# Shaping a minibinder to the sheet of an antibiotic biosynthesis monooxygenase

The binder covered the edge and one face of a β-sheet in an antibiotic biosynthesis monooxygenase from Gemmatimonadota. The edge offered backbone hydrogen bonds, and the face carried aromatic and aliphatic side chains bordered by charged ones.

Target sequence: MPRVLTAVRVTVGPAQETEWLATVHALAARLVSRGMHLWVFRARDEAGAFLEFTEGKDDAQHRRHGPADAEEAGLERRLLELAHYPTTSVPVWEEVPTPSPEARS

The starting minibinder, 69 residues long, laid its second strand along this edge and two helices across the face.

Starting sequence: SEVERFELDLDGIEESVARIVDAFLDSPDPELTVPIKVDDPTEEQWQEIGRAIAEAIRAWWERKRAAAQ

Backbone model:
């Protein structure tokens, strides 16, 4: 399977930002063990605006095809509770890469 | 002759990532997916991709601010 780079825009309310960042970083650490990378960037001049970049093989194990286990499912669900993702009108962990632009992490 | 095709090229990470990031940030689309031209990235290439994304975002914002003045 070819590898892909996926980029998404995410919006996070100021009250949820700390928990959202902790949650997305926990997911990023788990994705590395599956041969993927997740980078997160915060907009410097726009509060609550983030970019996510996910790189990995575009196969059944890619994050966008759903979580690999119950722990990843819990992390993905929590991200959707904490932030606005482009595809919130569908079962979101089955379709949505994890988030965030941050200039220095 | 499609001018809007984007690929991440592991033999030219900085340049190809810059084009991808510019296209994404200039677009109204909330997401973008592009293929990676060659085999699996090494750990070193993954670090390079991350650095290239960060630099491309920073450069885009600098151009945006300059254009707004």
């Amino acid at each position: 399977m070819p590898r892909v780079l996926t980029a998404v825009r995410v919006t996070v309310g100021p009250a949820q930002e700390t928990e959202w960042l902790a949650t997305v970083h926990a997911l990023a650490a788990r994705l590395v063990s599956r041969g993927m990378h997740l980078w997160v960037f915060r907009a410097r001049d726009e509060a609550g605006a983030f970019l996510e970049f996910t790189e990995g093989k575009d196969d059944a194990q890619h994050r966008r095809h759903g979580p690999a286990d119950a722990e990843e499912a819990g992390l993905e669900r929590r991200l959707l509770e904490l932030a606005h993702y482009p595809t919130t009108s569908v079962p979101v962990w089955e379709e949505v890469p994890t988030p965030s632009p941050e200039a220095r992490s | 002759s499609e001018v809007e095709r984007f690929e991440l090229d592991l033999d030219g990470i900085e340049e190809s990532v810059a084009r991808i990031v510019d296209a994404f940030l200039d677009s109204p689309d909330p997401e973008l997916t592009v293929p990676i031209k060659v085999d699996d990235p090494t750990e070193e290439q993954w670090q390079e991709i991350g650095r290239a994304i960060a630099e491309a975002i920073r450069a885009w914002w600098e151009r945006k601010r300059a254009a707004a003045q």

Every structure and binding outcome here was computed rather than measured. Each design was compared with its parent sequence, the best one found up to that point. Target residues are labelled as such, and all others belong to the binder.

## Design 1

Ser27Glu, Pro30Tyr, Ile36Trp and Gly50Asn were made together. Loop residues Ser27 and Pro30 had hydrogen-bonded to target Arg9, Ile36 had paired with target Arg3, and helical Gly50 had grazed target Trp39 and Phe41.

In our computational screen, the set was predicted to weaken binding greatly and was discarded. No reliable complex emerged. Four larger side chains may have crowded the interface, but none could be singled out.

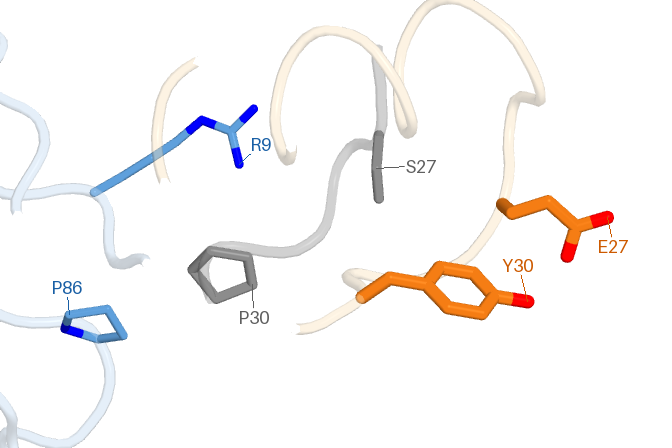
Pro30Tyr and Ser27Glu overlaid on the parent pose near target Arg9 and Pro86, with old side chains gray, new ones orange and target residues blue. Dashes in these pictures mark polar contacts in a single prediction; some don't hold up in repeat predictions, and the text doesn't count them.

## Design 2

Ser1Gly altered the amino terminus and Arg58Glu the second helix. Neither original residue had touched the target consistently.

As far as predicted binding went, the pair was beneficial and was carried forward. Gly1 made no steady contact, whereas Glu58 formed a salt bridge with target Arg44. Placing an acid near this arginine was the likelier cause, although it was not tested alone.

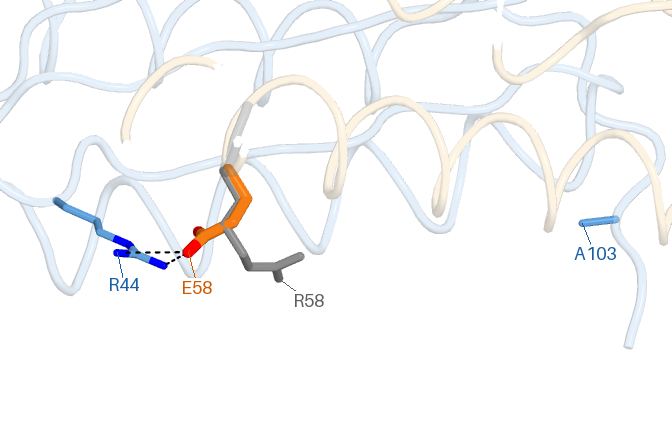
Arg58Glu with target Arg44 and Ala103.

## Design 3

Thr33Val, Pro35Asn, Lys37Tyr and Val38Ile rebuilt the second strand. Thr33 had touched target Val4 and hydrogen-bonded to target Thr6, Pro35 had brushed target Arg3 and Val4, and the other two had lacked steady contacts.

Introducing these substitutions raised the predicted affinity greatly, and the design became the parent sequence. The strand slipped two residues in register, so that Val34, Ile36 and Ile38 paired with target Ala7, Leu5 and Arg3, respectively. Val33 packed against target Val8 and Pro86, Asn35 hydrogen-bonded to target Thr6, and Tyr37 to target Asp59. Proline lacks an amide hydrogen and distorts strands, so its removal may have helped, but the credit belonged to the set.

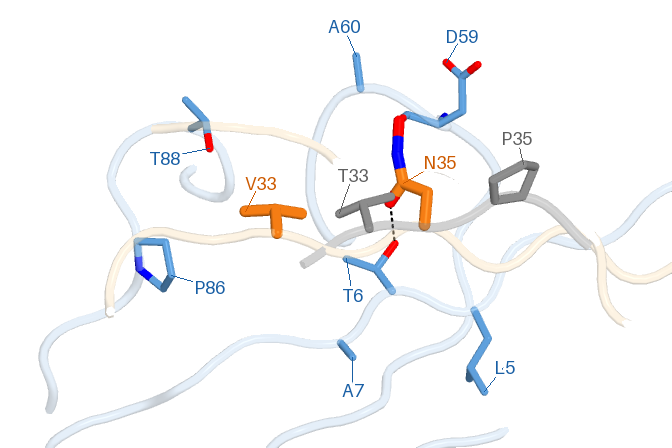
Thr33Val and Pro35Asn near target Thr6, Asp59 and Pro86, with the old binder overlaid on the new pose.

## Design 4

Phe24Leu was combined with Trp61Tyr. Phe24, in the first helix, had touched target Ala7, Val8, Arg9, Leu51 and Phe53. Trp61, in the second, had rested on target Arg44 and Asp45.

The screen predicted essentially unchanged binding, so the parent sequence stayed. Leu24 retained packing on target Leu51 and the backbone hydrogen bond to target Arg9. Tyr61 added hydrogen bonds to target Arg44 and Asp45, perhaps offsetting the lost packing.

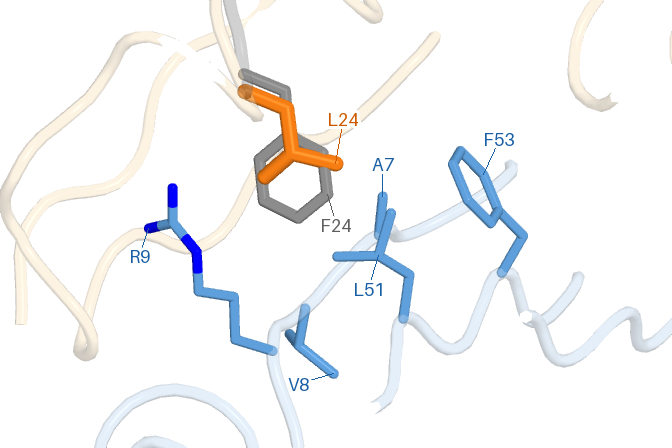
Phe24Leu with target Ala7, Val8, Arg9, Leu51 and Phe53.

## Design 5

Leu32Ala and Asp39Glu flanked the paired strand. Leu32 had only skimmed target Ala7, Val8 and Pro86, and Asp39 target Met1 and Pro2.

For predicted binding, the pair was neutral and was not kept. Ala32 remained peripheral and Glu39 packed on target Pro2, suggesting that neither original side chain contributed much.

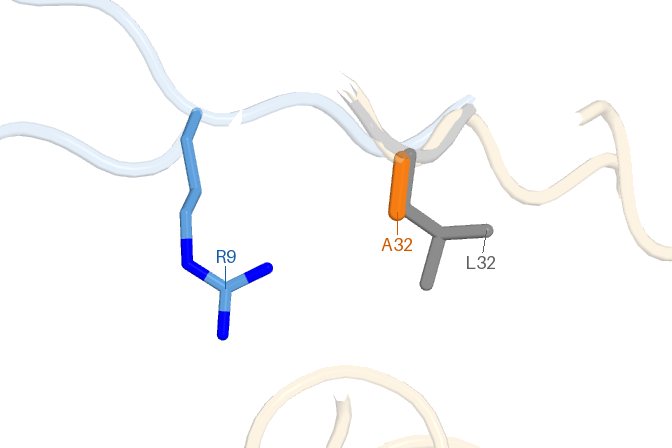
Leu32Ala near target Arg9.

## Design 6

Phe24Tyr added a hydroxyl to the ring lying against target Ala7, Leu51 and Phe53. Asp40Leu replaced a loop residue that had packed on target Met1 and shared a backbone hydrogen bond with it.

Introducing both sharply lowered the predicted affinity, and they were dropped. No dependable pose was found. Burying a hydroxyl among nonpolar groups is costly, which offered a possible explanation.

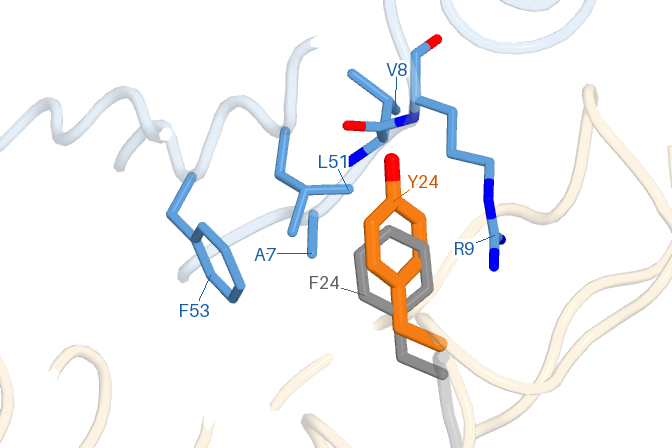
Phe24Tyr overlaid on the parent pose among target Ala7, Val8, Arg9, Leu51 and Phe53.

## Design 7

Asp40Leu, beside target Met1, was now paired with Arg65Glu. Arg65, late in the second helix, had sat near the like charge of target Arg44.

In the computational screen, binding stayed about level, and the parent sequence was retained. Leu40 made only slight contact with target Met1, while Glu65 formed a salt bridge with target Arg44. Unless these effects cancelled, Leu40 was tolerated, pointing to Tyr24 as the problem in Design 6.

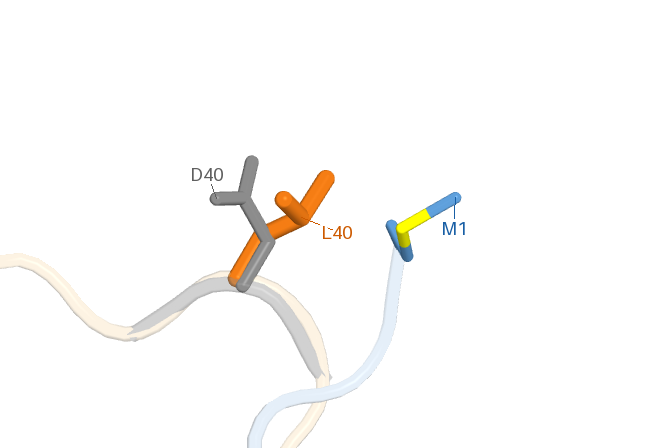
Asp40Leu beside target Met1.

## Design 8

Val3Ile, Glu31Ala, Asp40Glu and Arg65Leu came together. Loop residue Glu31 had hydrogen-bonded to target His84 and the backbone of target Thr87. Val3 had grazed target Asp59 and Thr88, Asp40 had held target Met1, and Arg65 had neighboured target Arg44.

As far as modelled binding went, the set was strongly detrimental and was discarded. The binder shifted, Ala31 met target Val8 and Val90, and Phe24 left target Leu51 and Phe53. Losing the Glu31 hydrogen bonds may have freed the loop to move.

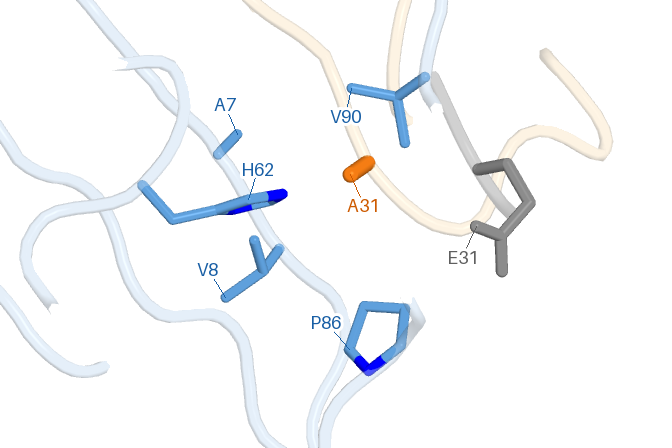
Glu31Ala near target Val8, Pro86 and Val90, with the old binder overlaid on the new pose.

## Design 9

Glu4Arg, Gln45Asp, Ile53Leu and Trp61Tyr were combined. The first two positions had lacked steady contacts. Helical Ile53 had packed on target Trp39, Phe41 and Phe53, and Trp61 on target Arg44 and Asp45.

Introducing the four preserved the predicted affinity, and the parent sequence stood. Leu53 touched the same three rings, which apparently accepted either aliphatic shape. Tyr61 again hydrogen-bonded to the backbone of target Arg44.

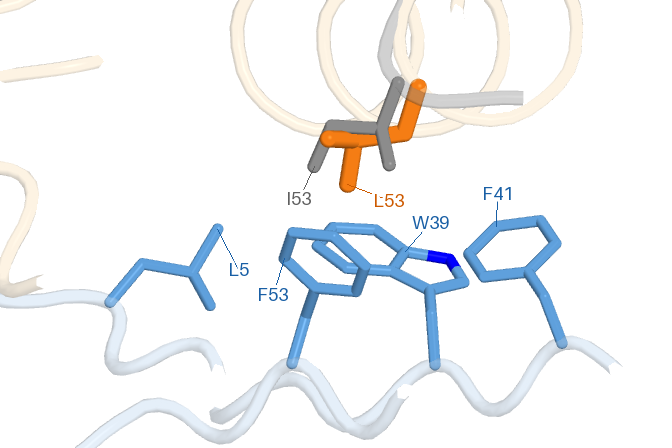
Ile53Leu with target Leu5, Trp39, Phe41 and Phe53.

## Design 10

Ile36Phe and Ala54Trp enlarged two nonpolar residues. Ile36 had paired with and packed on target Leu5, and helical Ala54 had touched target Phe41.

The screen predicted little change in binding, and neither was adopted. Phe36 kept the strand pairing and reached target Phe53, while Trp54 stayed on target Phe41. There seemed to be room for extra bulk but no reward for it.

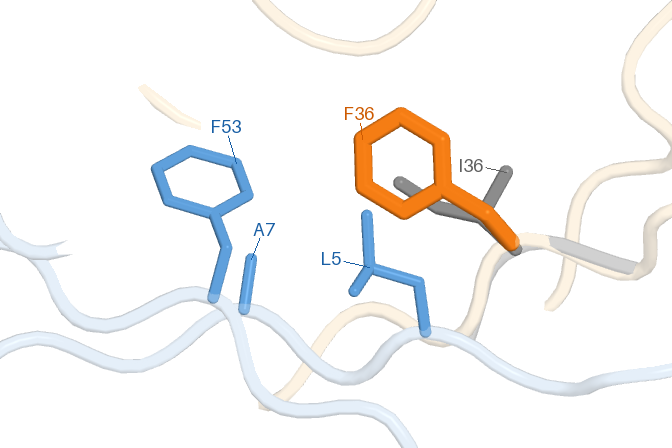
Ile36Phe with target Leu5, Ala7 and Phe53.

## Design 11

Leu32Phe enlarged a residue in light contact with target Ala7, Val8 and Pro86. Ile36Arg replaced the nonpolar partner of target Leu5.

For predicted binding, the pair was severely detrimental and was dropped. No trustworthy complex formed. Since position 36 had accepted phenylalanine, burying a charge there was a plausible cause, although Phe32 could have contributed.

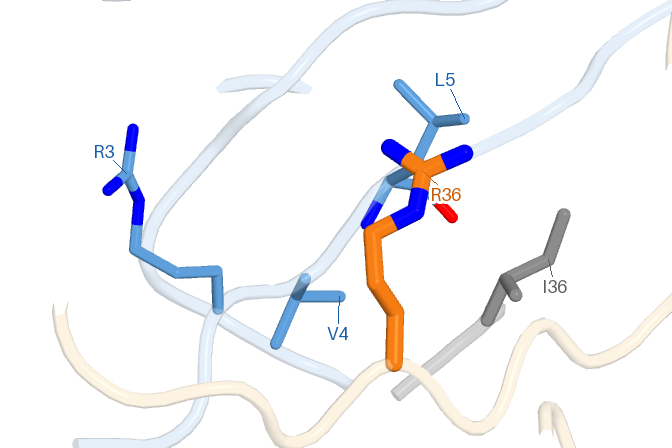
Ile36Arg overlaid on the parent pose beside target Arg3, Val4 and Leu5.

## Design 12

Asp40Val altered the contact with target Met1. Trp46Ala removed a ring, early in the second helix, that had packed on target Arg3, Leu5, His37, Trp39 and Glu55.

Introducing both cut the predicted affinity steeply, so the parent sequence stayed. Val40 had no steady contact, and Ala46 scarcely reached the tryptophan's partners. Because position 40 had tolerated leucine, losing the broad indole surface probably mattered more.

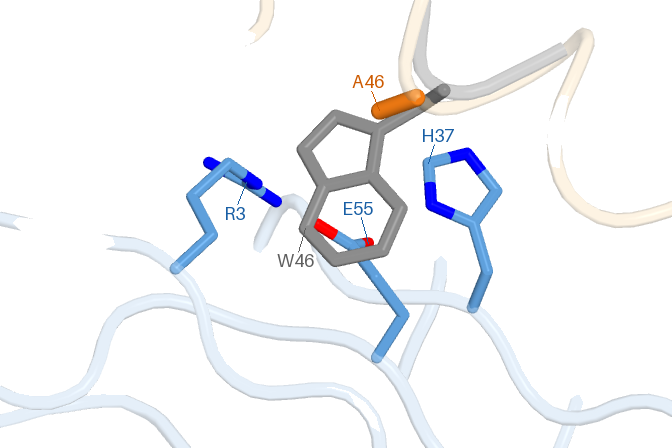
Trp46Ala near target Arg3, His37 and Glu55, with the old binder overlaid on the new pose.

## Design 13

Ser27Ile accompanied Asp39Glu. Ser27 had hydrogen-bonded through its backbone to target Arg9, and Asp39 had brushed target Met1 and Pro2.

In our screen, predicted binding was about the same, and the pair was not kept. Glu39 again met target Pro2. Ile27 preserved the hydrogen bond, as expected for an interaction that did not use the side chain.

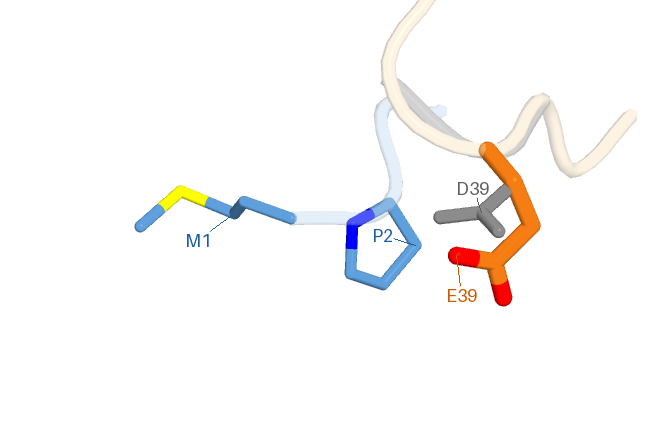
Asp39Glu beside target Met1 and Pro2.

## Design 14

Glu31Ile, Trp46Leu, Gln47Asn and Gly50Met were made together. Glu31 had bonded to target His84 and Thr87, and Trp46 had covered the patch around target His37 and Trp39. Gln47 and Gly50, respectively, had grazed those last two residues.

As far as computed binding went, the set was highly detrimental and was discarded. It gave no reliable pose. Two likely anchors had been removed, and methionine may not have fitted where glycine faced target Trp39.

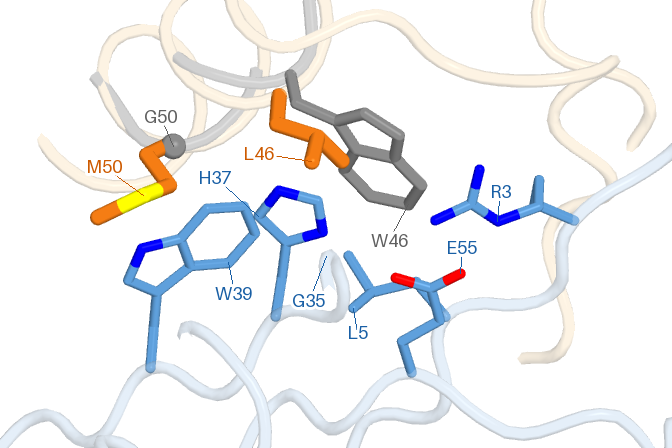
Trp46Leu and Gly50Met overlaid on the parent pose near target His37, Trp39 and Glu55.

## Design 15

Glu31Arg reversed the charge of the residue bonded to target His84 and Thr87. Tyr37Phe removed the hydroxyl from a strand residue hydrogen-bonded to target Asp59.

Introducing the pair lowered the predicted affinity markedly, and it was dropped. Arg31 only brushed target Pro86, and Phe37 kept only its packing on target Val4. The lost hydrogen bonds probably explained the decline, though their shares could not be separated.

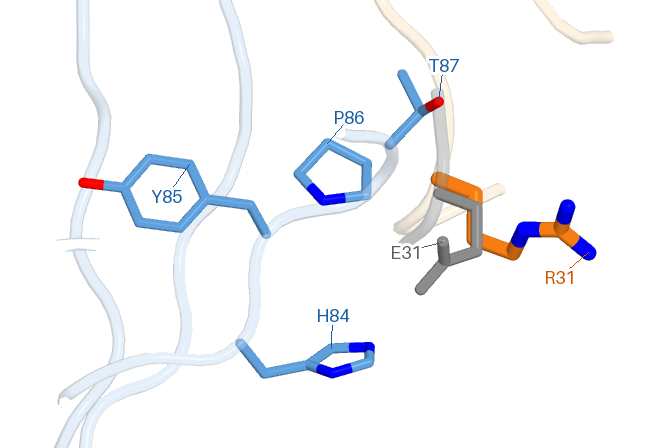
Glu31Arg beside target His84, Tyr85, Pro86 and Thr87.

## Design 16

Phe24Met replaced the ring touching target Arg9, Leu51 and Phe53. Ile38Tyr changed the strand residue paired with target Arg3.

The screen predicted much weaker binding, and the parent sequence remained. Met24 lay against target Leu5, Thr6 and Ala7 instead. Tyr38 hydrogen-bonded to target Glu55 but lost the backbone pairing. Leucine had been tolerated at position 24, so the frayed strand was a likelier explanation than loss of the ring alone.

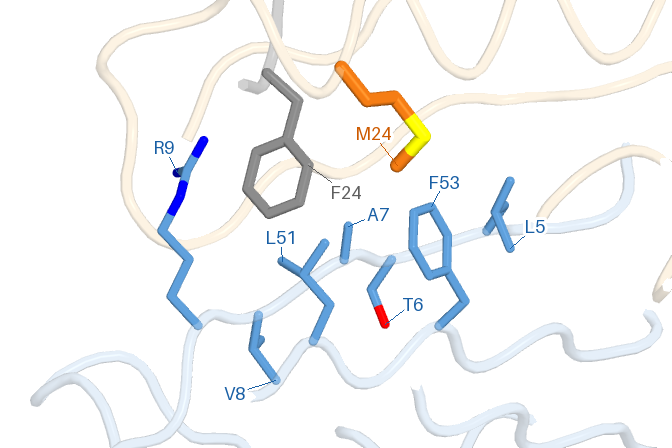
Phe24Met with target Leu5, Thr6, Ala7, Arg9, Leu51 and Phe53.

## Design 17

Glu62Asp and Lys64Ile changed second-helix residues that had formed salt bridges with target Arg44 and Asp45, respectively.

For predicted binding, the pair was neutral and was not adopted. Asp62 kept its bridge, while Ile64 had no steady contact. The lysine's bridge evidently added little, as is common for ion pairs near solvent.

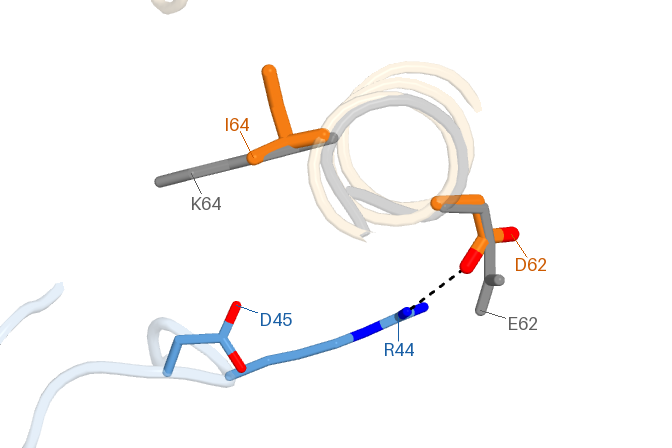
Glu62Asp and Lys64Ile with target Arg44 and Asp45.

## Design 18

Ile53Leu, Ala54Gly, Glu58Arg and Trp61Asp all lay in the second helix. Ile53 had packed on target Trp39, Phe41 and Phe53, Ala54 on target Phe41, and Glu58 and Trp61 had engaged target Arg44.

Introducing them left the predicted affinity about unchanged, and they were not kept. Leu53 held its contacts, but Gly54 scarcely touched the target, Arg58 lost the salt bridge, and Asp61 approached the like charge of target Asp45. The contacts did not explain this tolerance. Perhaps the rebuilt strand had made the gain in Design 2 dispensable.

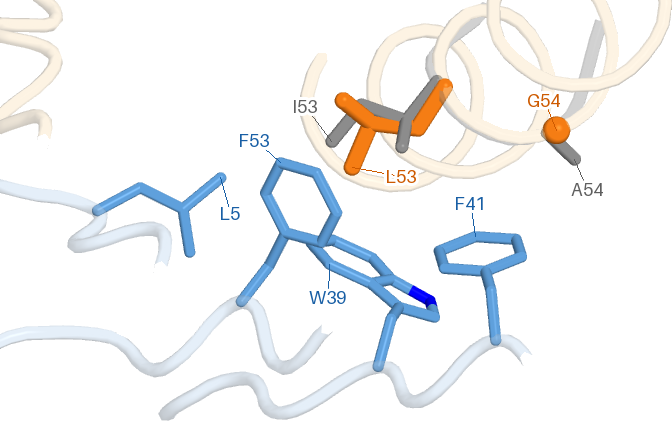
Ile53Leu and Ala54Gly with target Leu5, Trp39, Phe41 and Phe53.

## What the target wants from a binder

Design 3 was the best overall, with a confidently modelled interface and far stronger predicted binding than the start. It carried Ser1Gly, Thr33Val, Pro35Asn, Lys37Tyr, Val38Ile and Arg58Glu.

Final sequence: GEVERFELDLDGIEESVARIVDAFLDSPDPELVVNIYIDDPTEEQWQEIGRAIAEAIEAWWERKRAAAQ

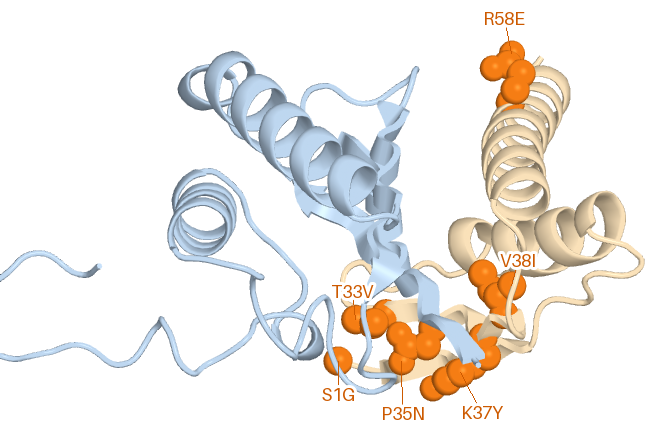
The final complex, with the target pale blue, the binder pale orange and side chains that differ from the start as orange spheres.

The predictions favored a binder strand paired through positions 34, 36 and 38 with target Ala7, Leu5 and Arg3. They favored hydrogen-bonding side chains alongside it: Glu31 for target His84 and Thr87, Asn35 for target Thr6, and Tyr37 for target Asp59. On the sheet face, they favored tryptophan at 46, phenylalanine or leucine at 24, isoleucine or phenylalanine at 36, and isoleucine or leucine at 53. Charge pairing around target Arg44 and Asp45 appeared secondary.

Designs fared poorly in the predictions when they replaced Glu31, shrank Trp46, enlarged Gly50, put arginine at 36, or put tyrosine at 24 or 38. Each of these substitutions came with others, so the case against any one remained an inference.